# Shaping a minibinder around a cytochrome's methionine loop

A methionine sits in a surface loop of a cytochrome c5 family protein from Cellvibrio, offering a long, flexible, greasy side chain to any partner. Nearby are a helix bearing a leucine and a second loop with two consecutive prolines. This patch is the target for a 66-residue minibinder. None of these binders has been made or tested, and all structures and binding effects are computed.

Target sequence: MLKLSSAALLALVFASGVTVADDAAIDAKYQKSCKLCHDGGLMGAPKTGDVAAWAPRLEKGNEVLLKHIKEGFNAMPPKGTCADCTDEEFLKLVEKMSK

Starting binder: DLRAYFRAMTPGQKRRFLRAIEDVPEAREFYRRFMAGEISSEEGLREFKRLLREHPEIEERFYAGQ

Modelled complex:
């Protein structure tokens, strides 16, 4: 009976570790590659947290958004200098900045 | 890092930026000195932000130009 309780504890460990690691990795990439321009709107970048500034960009859809990020757009260089960001990470970063 | 930002611009983005500061001597001198390493990254970012505030025509010309 006590041995079955040990399996339940393992499930809790999985849930905790994955969630925390994902958030920390996205925050680290934001600080390294995005913050310079998106915290304060450098060269017309939409500011992090400025829902109105982000709305027209989000309206174009994820495919257009990713294309602009990866190729560079206006003052934003290709990939926003994040060479190792995946498409999914770019979308998570946009979600972080657009709320 | 601001120097990395300027280095990461495509050739087209860089030409567009250089044309936007062409008529702003303070901005041209800043860019030259900053990219030559004469100004620290922290001081460079503060100075660049000031130049953009004091010379709003830089951003206006950047977005109007091709």

That methionine is the target's M43. Substitutions are always in the binder, and the residues they touch belong to the target. Each trial is compared with the incumbent, the best design up to that point.

## The proline pair and the binder's first helix

Trial 1 is A8->W, in helix 1, where the small alanine rests against target P77. Predicted binding is stronger, and W8 is carried forward. The tryptophan keeps P77 and extends to P78, T81 and A83. Proline rings pair well with aromatic faces, so the indole probably covers surface that a methyl group cannot reach.

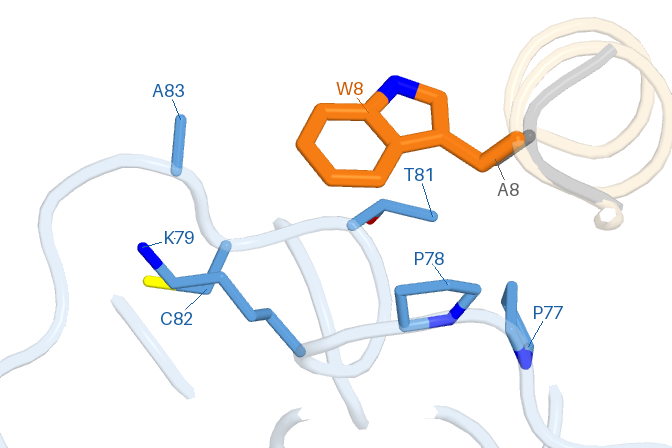
A8->W beside target P77, P78, T81 and A83, with the old side chain gray, the new one orange and target residues blue. Dashes in these pictures mark polar contacts in a single prediction; the discussion ignores those that don't recur across predictions.

Trial 2, D1->N, removes the charge from an N-terminal side chain that only grazes target K32 and L36. Predicted binding is essentially unchanged, so D1 stays. Asparagine grazes the same residues, while binder Y63 picks up target G44. The aspartate's charge seems to contribute little.

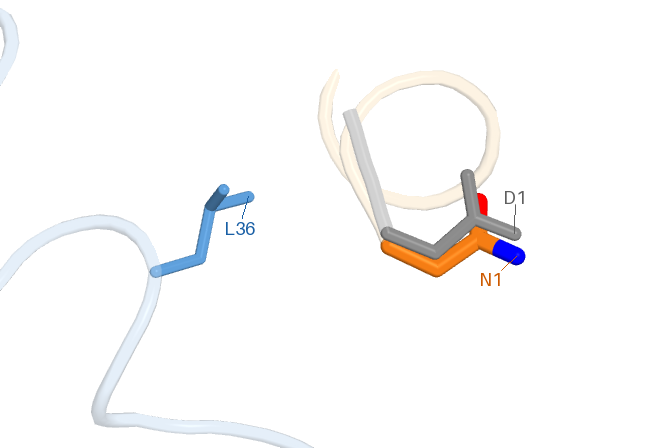
D1->N near target L36.

In trial 3, Y5->L replaces a helix 1 tyrosine that lies against target C37 and P77 and hydrogen bonds to the backbone of A75. The variant is expected to be a weaker binder and is set aside. Leucine touches L36 and P77 but gives up C37 and the hydrogen bond, and binder W8 loses P78. A greasy side chain alone apparently cannot supply the tyrosine's reach and polar tip.

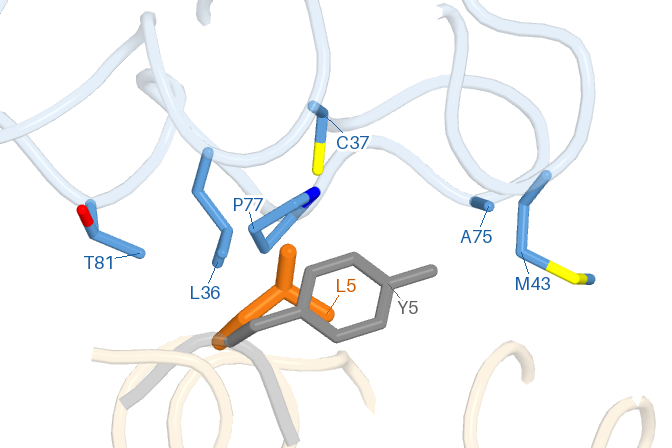
Y5->L among target L36, C37, A75 and P77.

Trial 4 makes M9->F in the loop after helix 1, where the methionine just brushes target P77. This design is expected to be a stronger binder and becomes the incumbent. F9 settles against A75 and P77, and binder Y63 adds side-chain contact with M43. A rigid ring plausibly fits the proline surface better than a flexible chain does.

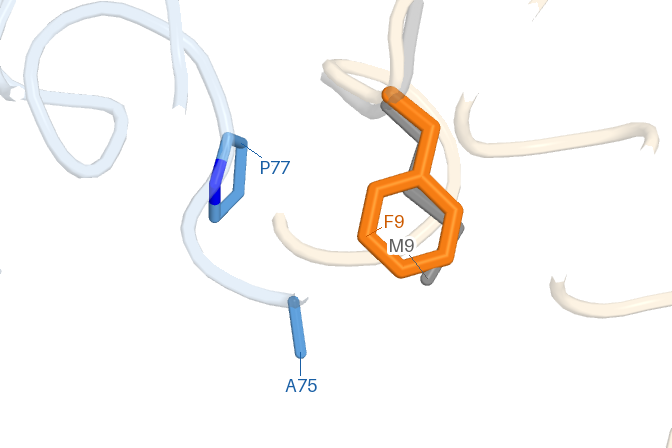
M9->F beside target A75 and P77.

## The rim of the methionine loop

Trial 5, L52->K, changes a helix 4 leucine that sits on target L42 and M43. Predicted binding is weaker, and leucine is retained. Lysine reaches the same residues, and binder E59 even gains a hydrogen bond to the G44 backbone. The likely cost is placing a charge, which prefers water, beside a nonpolar patch.

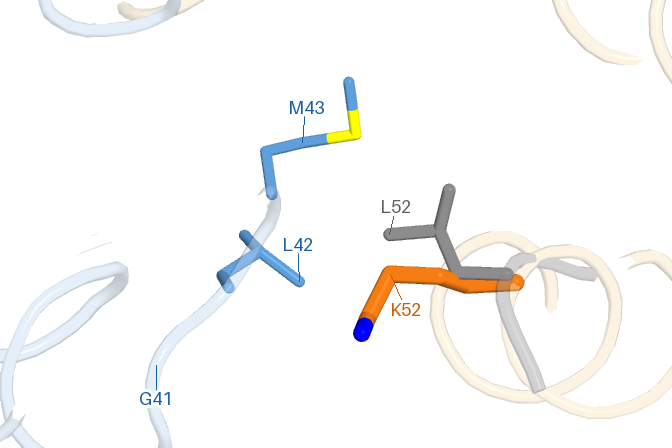
L52->K next to target L42 and M43.

Trial 6 is E59->V, in helix 5, where the glutamate leans on target M43. The prediction hardly moves, and the incumbent stands. Valine also touches M43, so simply trading the charge for a small hydrophobic group appears to gain nothing.

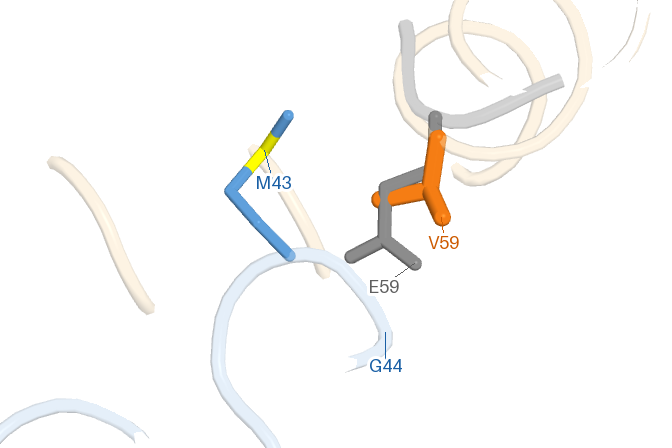
E59->V beside target M43 and G44.

Trial 7 combines A4->S + L52->Y + E59->M. The helix 1 alanine skims target T81, the leucine covers L42 and M43, and the glutamate meets M43. Together they give weaker predicted binding, and none is kept. S4 still skims T81 and M59 holds M43. Y52 keeps M43 but trades L42 for a hydrogen bond to the G44 backbone, while binder Y63 stops packing against M43. Lost nonpolar contact may matter, but no single substitution can be blamed.

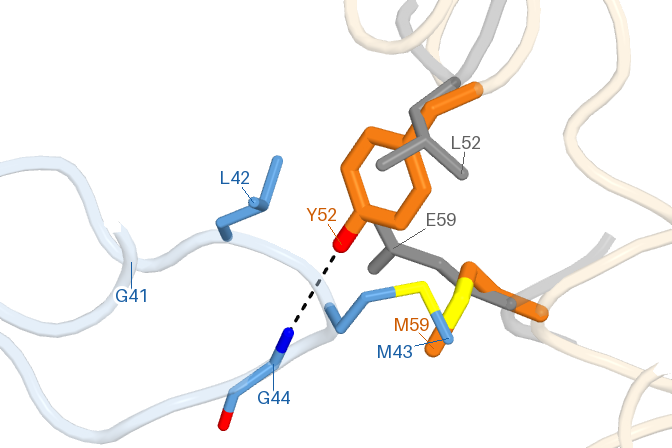
L52->Y + E59->M around target L42, M43 and G44.

## The N-terminus and the tyrosine in helix 1

Trial 8, D1->Q, returns to the aspartate at the fringe of target K32 and L36. The result is expected to be a stronger binder, so Q1 joins the incumbent. Glutamine makes the same glancing contacts, which leaves the gain unexplained. Charge removal alone is an unlikely reason, since asparagine makes no difference.

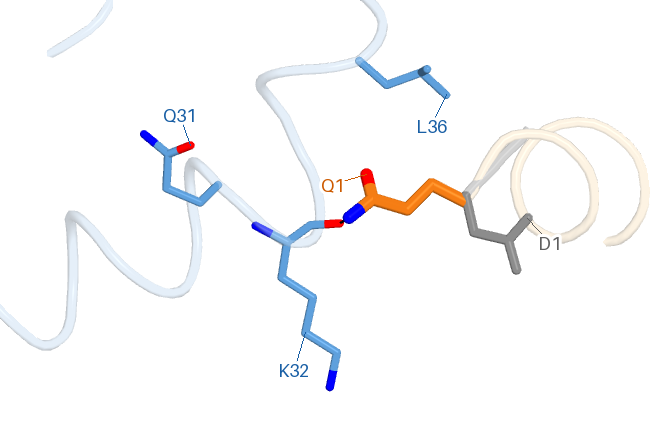
D1->Q near target Q31, K32 and L36.

Trial 9 is Y5->D, replacing the ring that lies on target C37 and P77 and the hydroxyl that reaches the A75 backbone. Predicted binding is far weaker, and no reliable bound arrangement emerges. Aspartate is probably too short to bridge these residues, and it would bring a charge into largely nonpolar surroundings.

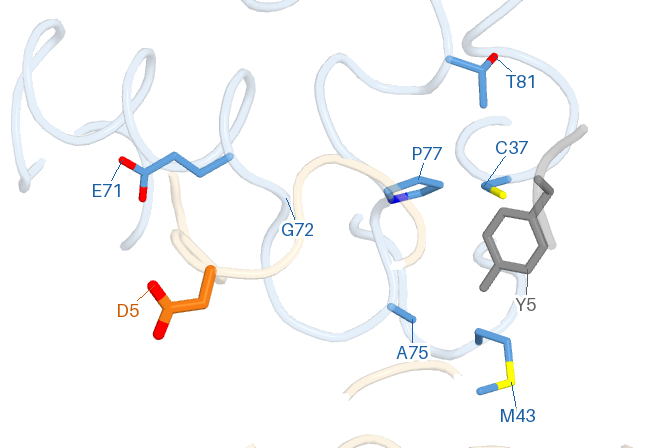
Y5->D laid onto the earlier design's pose, near target C37, A75 and P77.

Trial 10, Y5->H, puts a different ring in place of the same tyrosine, with its contacts to target C37, P77 and A75. This variant is expected to be a much weaker binder, and its placement on the target is uncertain. Histidine is smaller and more polar, so it may manage neither the packing nor the reach to the backbone.

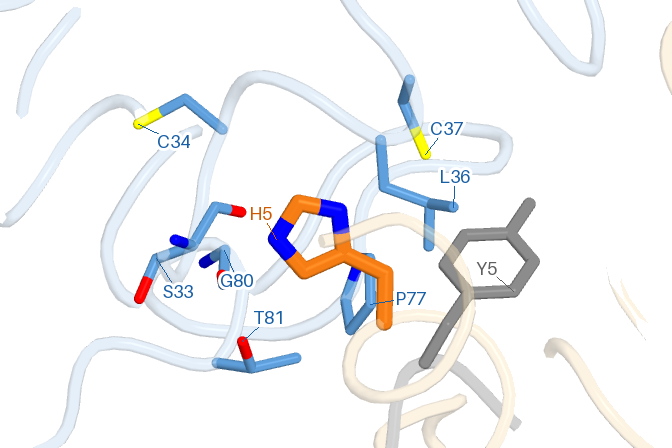
Y5->H laid onto the earlier design's pose, near target L36, C37 and P77.

Trial 11, Y5->F, removes only the hydroxyl that bonds to target A75, leaving the ring that meets C37 and P77. Predicted binding is weaker, so tyrosine stays. Phenylalanine fits against C37, A75 and P77 but cannot form the hydrogen bond. The series suggests that a large ring helps seat the binder and the hydroxyl adds a further benefit.

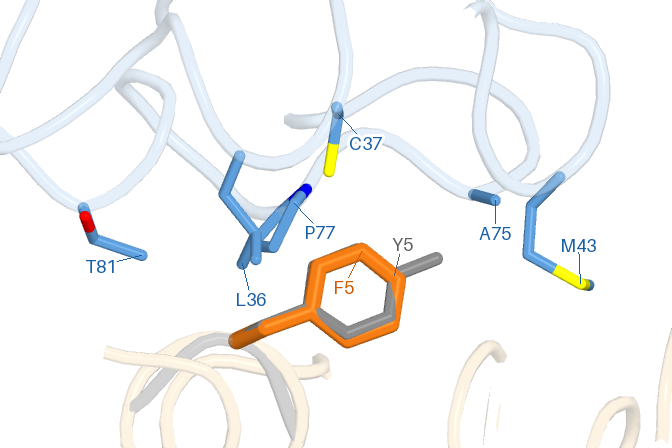
Y5->F among target C37, A75 and P77.

## The asparagine and its neighbors

Trial 12 brings together W8->A + P11->E + Y63->G. The tryptophan spans target P77, P78, T81 and A83, while the proline in helix 2 has no lasting contact. The helix 5 tyrosine touches M43 and N74 and hydrogen bonds to the M43 backbone. Predicted binding falls sharply, and all three are discarded.

A8 reaches only P77, and neither E11 nor G63 engages the target. Binder F9 loses P77, and R16 and F62 both lose N74. New contacts from Y5 to L36 and from E59 to the M43 backbone do not compensate. Trial 1 suggests that losing tryptophan hurts, but the other substitutions' shares are unknown.

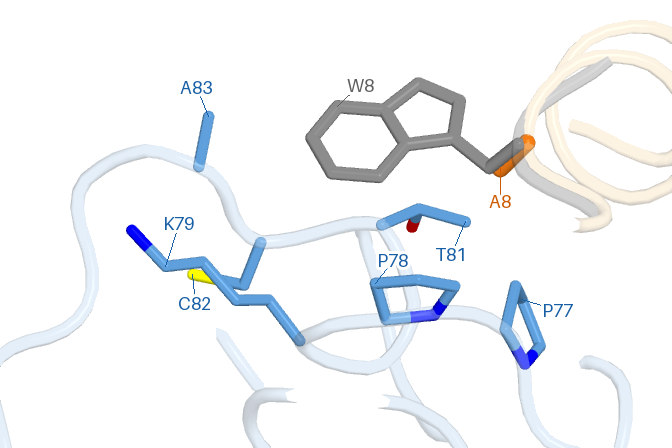
W8->A beside target P77, P78, T81 and A83.

In trial 13, F62->L alters a helix 5 ring that bridges target M43, N74 and A75. A much weaker binder is expected, and F62 remains. Leucine keeps only M43, and binder R16 loses its hydrogen bond to N74, although E59 gains one to the M43 backbone. The broad ring seems necessary to cover both target loops at once.

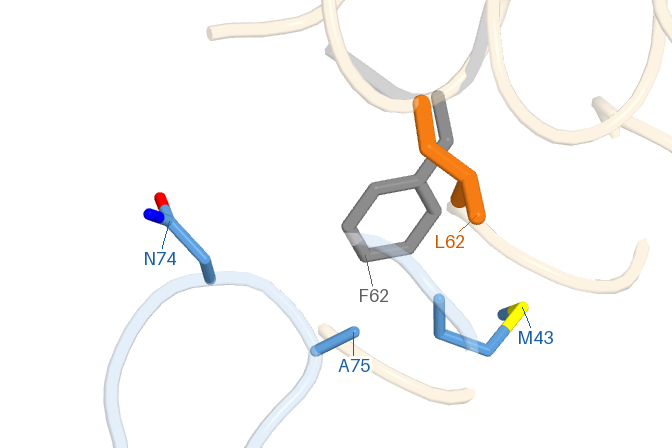
F62->L beside target M43, N74 and A75.

Trial 14 is R16->P, in helix 2, where the arginine hydrogen bonds to target N74. Predicted binding is far weaker, with no dependable pose, and the substitution is dropped. Proline removes that bond, but it also lacks the backbone NH that a helix relies on. It may distort the helix carrying binder Q13, which bonds to the backbone of target N74 and M76.

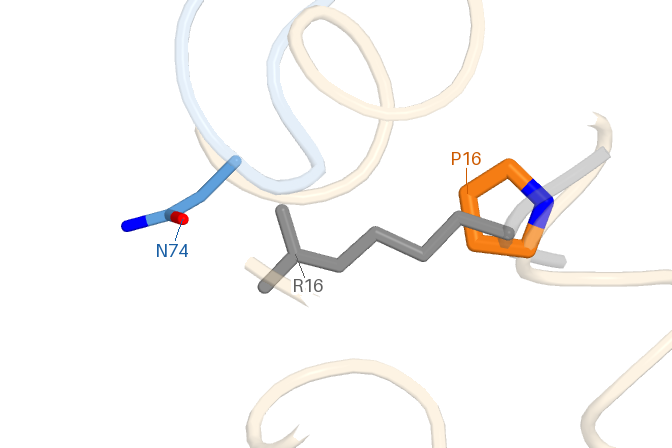
R16->P laid onto the earlier design's pose, near target N74.

## The ring of side chains around M43

Trial 15 makes F48->L + E59->I + Y63->F. The phenylalanine in helix 4 covers target L42 and M43, the glutamate touches M43, and the tyrosine meets M43 and N74 while bonding to the M43 backbone. The combination is expected to be a much weaker binder and is rejected. No trustworthy complex is predicted. Shrinking F48 and removing the Y63 hydroxyl could each loosen the grip on M43, but the effects cannot be separated.

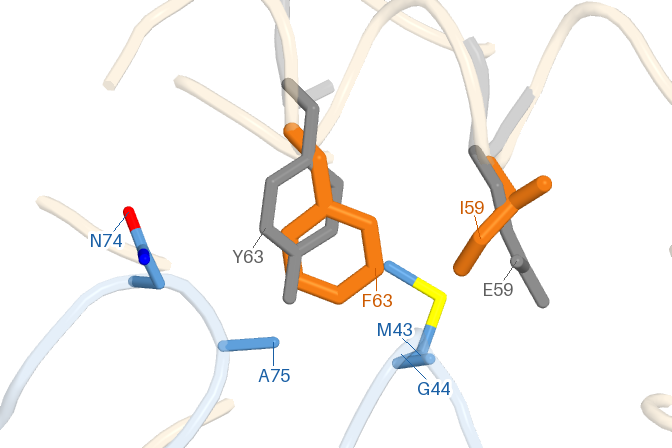
Y63->F + E59->I laid onto the earlier design's pose, near target M43, G44 and N74.

Trial 16, F62->M, offers a flexible chain in place of the ring across target M43, N74 and A75. Predicted binding drops steeply, and the binder finds no convincing position. As with leucine, hydrophobicity seems insufficient without a flat aromatic face, so phenylalanine is kept.

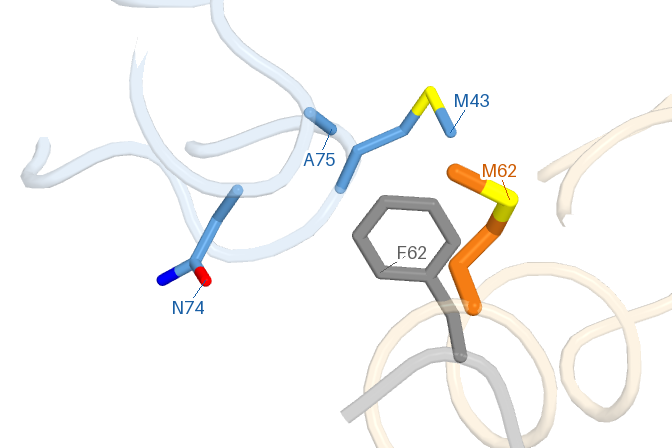
F62->M beside target M43, N74 and A75.

Trial 17 is R16->T + F30->W + E59->M. The arginine bonds to target N74, the phenylalanine in helix 3 makes no steady target contact, and the glutamate rests on M43. Predicted binding is stronger, and all three enter the incumbent.

Neither T16 nor W30 holds on to the target, while M59 stays on M43. Elsewhere in the binder, Y5 gains M43, Q66 gains N74 and L52 lets go of L42. Better enclosure of M43 may help, but no one substitution earns the credit, and M59 also appears in the weaker design of trial 7. The arginine's hydrogen bond is dispensable here, which points to helix distortion as the likelier problem with proline.

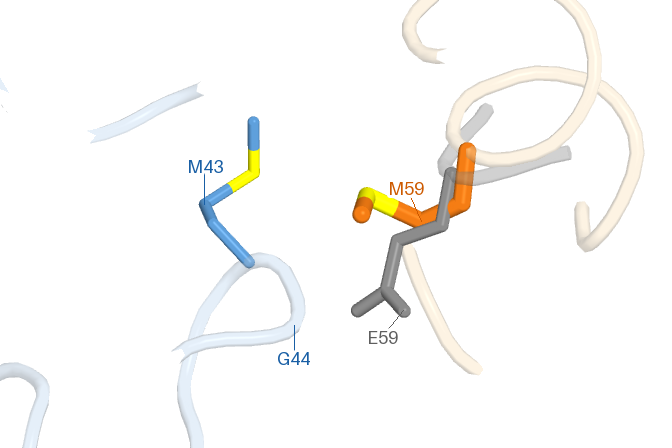
E59->M beside target M43 and G44.

Trial 18, F62->Y, adds a hydroxyl to the ring lying over target M43, N74 and A75. Predicted binding is about the same, and the incumbent keeps F62. Tyrosine preserves those contacts and adds a hydrogen bond to the N74 backbone. That bond may merely repay the cost of taking polar groups out of water, leaving the ring as the feature that matters.

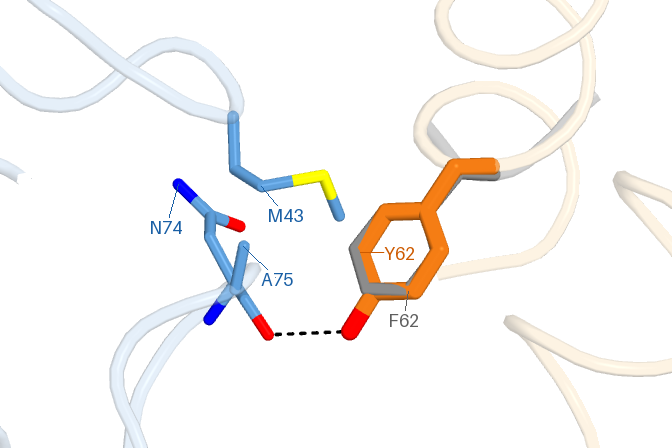
F62->Y beside target M43, N74 and A75.

## The edge beside L36

Trial 19, Q1->M, swaps the glutamine that lightly touches target K32 and L36. The variant is expected to be a far weaker binder, has no credible pose and is not kept. Such marginal contacts do not explain so large an effect.

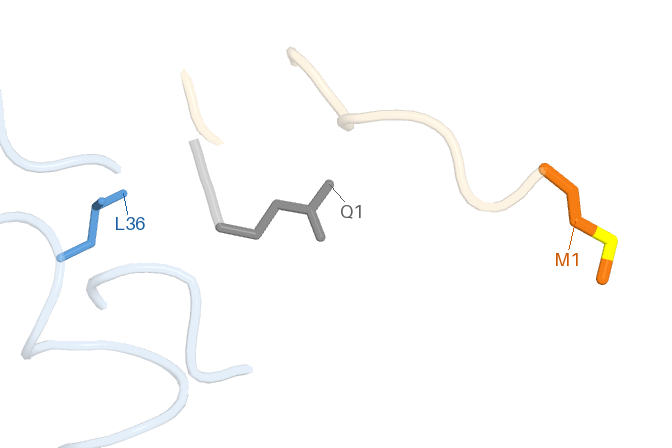
Q1->M laid onto the earlier design's pose, near target L36.

## What this target wants

The best design comes from trial 17 and carries D1->Q + A8->W + M9->F + R16->T + F30->W + E59->M. Its modelled interface is confident, and its predicted binding is far stronger than the starting binder's.

Final binder: QLRAYFRWFTPGQKRTFLRAIEDVPEAREWYRRFMAGEISSEEGLREFKRLLREHPEIMERFYAGQ

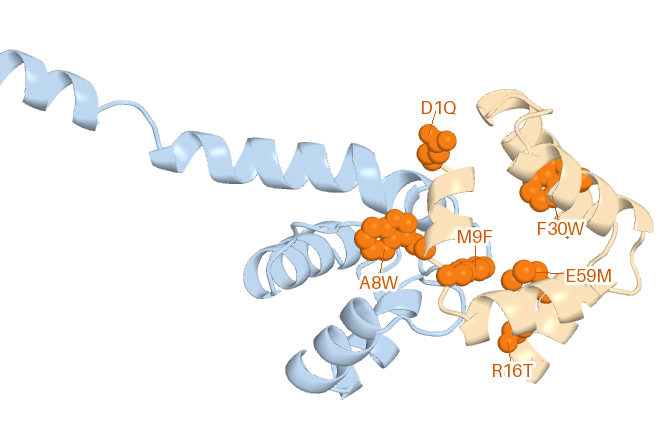
The final complex, with the target pale blue, the binder pale orange and side chains that differ from the start as orange spheres.

The predictions favor surrounding target M43 with nonpolar and aromatic side chains, here binder Y5, F17, F48, L52, M59, F62 and Y63. Position 62 needs a ring, either phenylalanine or tyrosine, to bridge to target N74 and A75. Position 52 prefers leucine to lysine, while 59 is more permissive.

Along target P77 and P78, the predictions favor broad aromatic faces, with tryptophan at binder position 8 and phenylalanine at 9. Position 5 wants tyrosine, for both its ring and its hydrogen bond to the A75 backbone. Binder Q13 and Y63 supply further bonds to the target backbone, and L2 and L45 cover target L36, though none of these is tested alone. Glutamine does best at position 1, for reasons that are unclear.

The choices to avoid, on these predictions, are smaller or charged residues at 5, aliphatic chains at 62, lysine at 52, proline at 16 and methionine at 1. An added hydrogen bond does not guarantee stronger predicted binding, so it is a poor reason to give up a well-fitted nonpolar contact.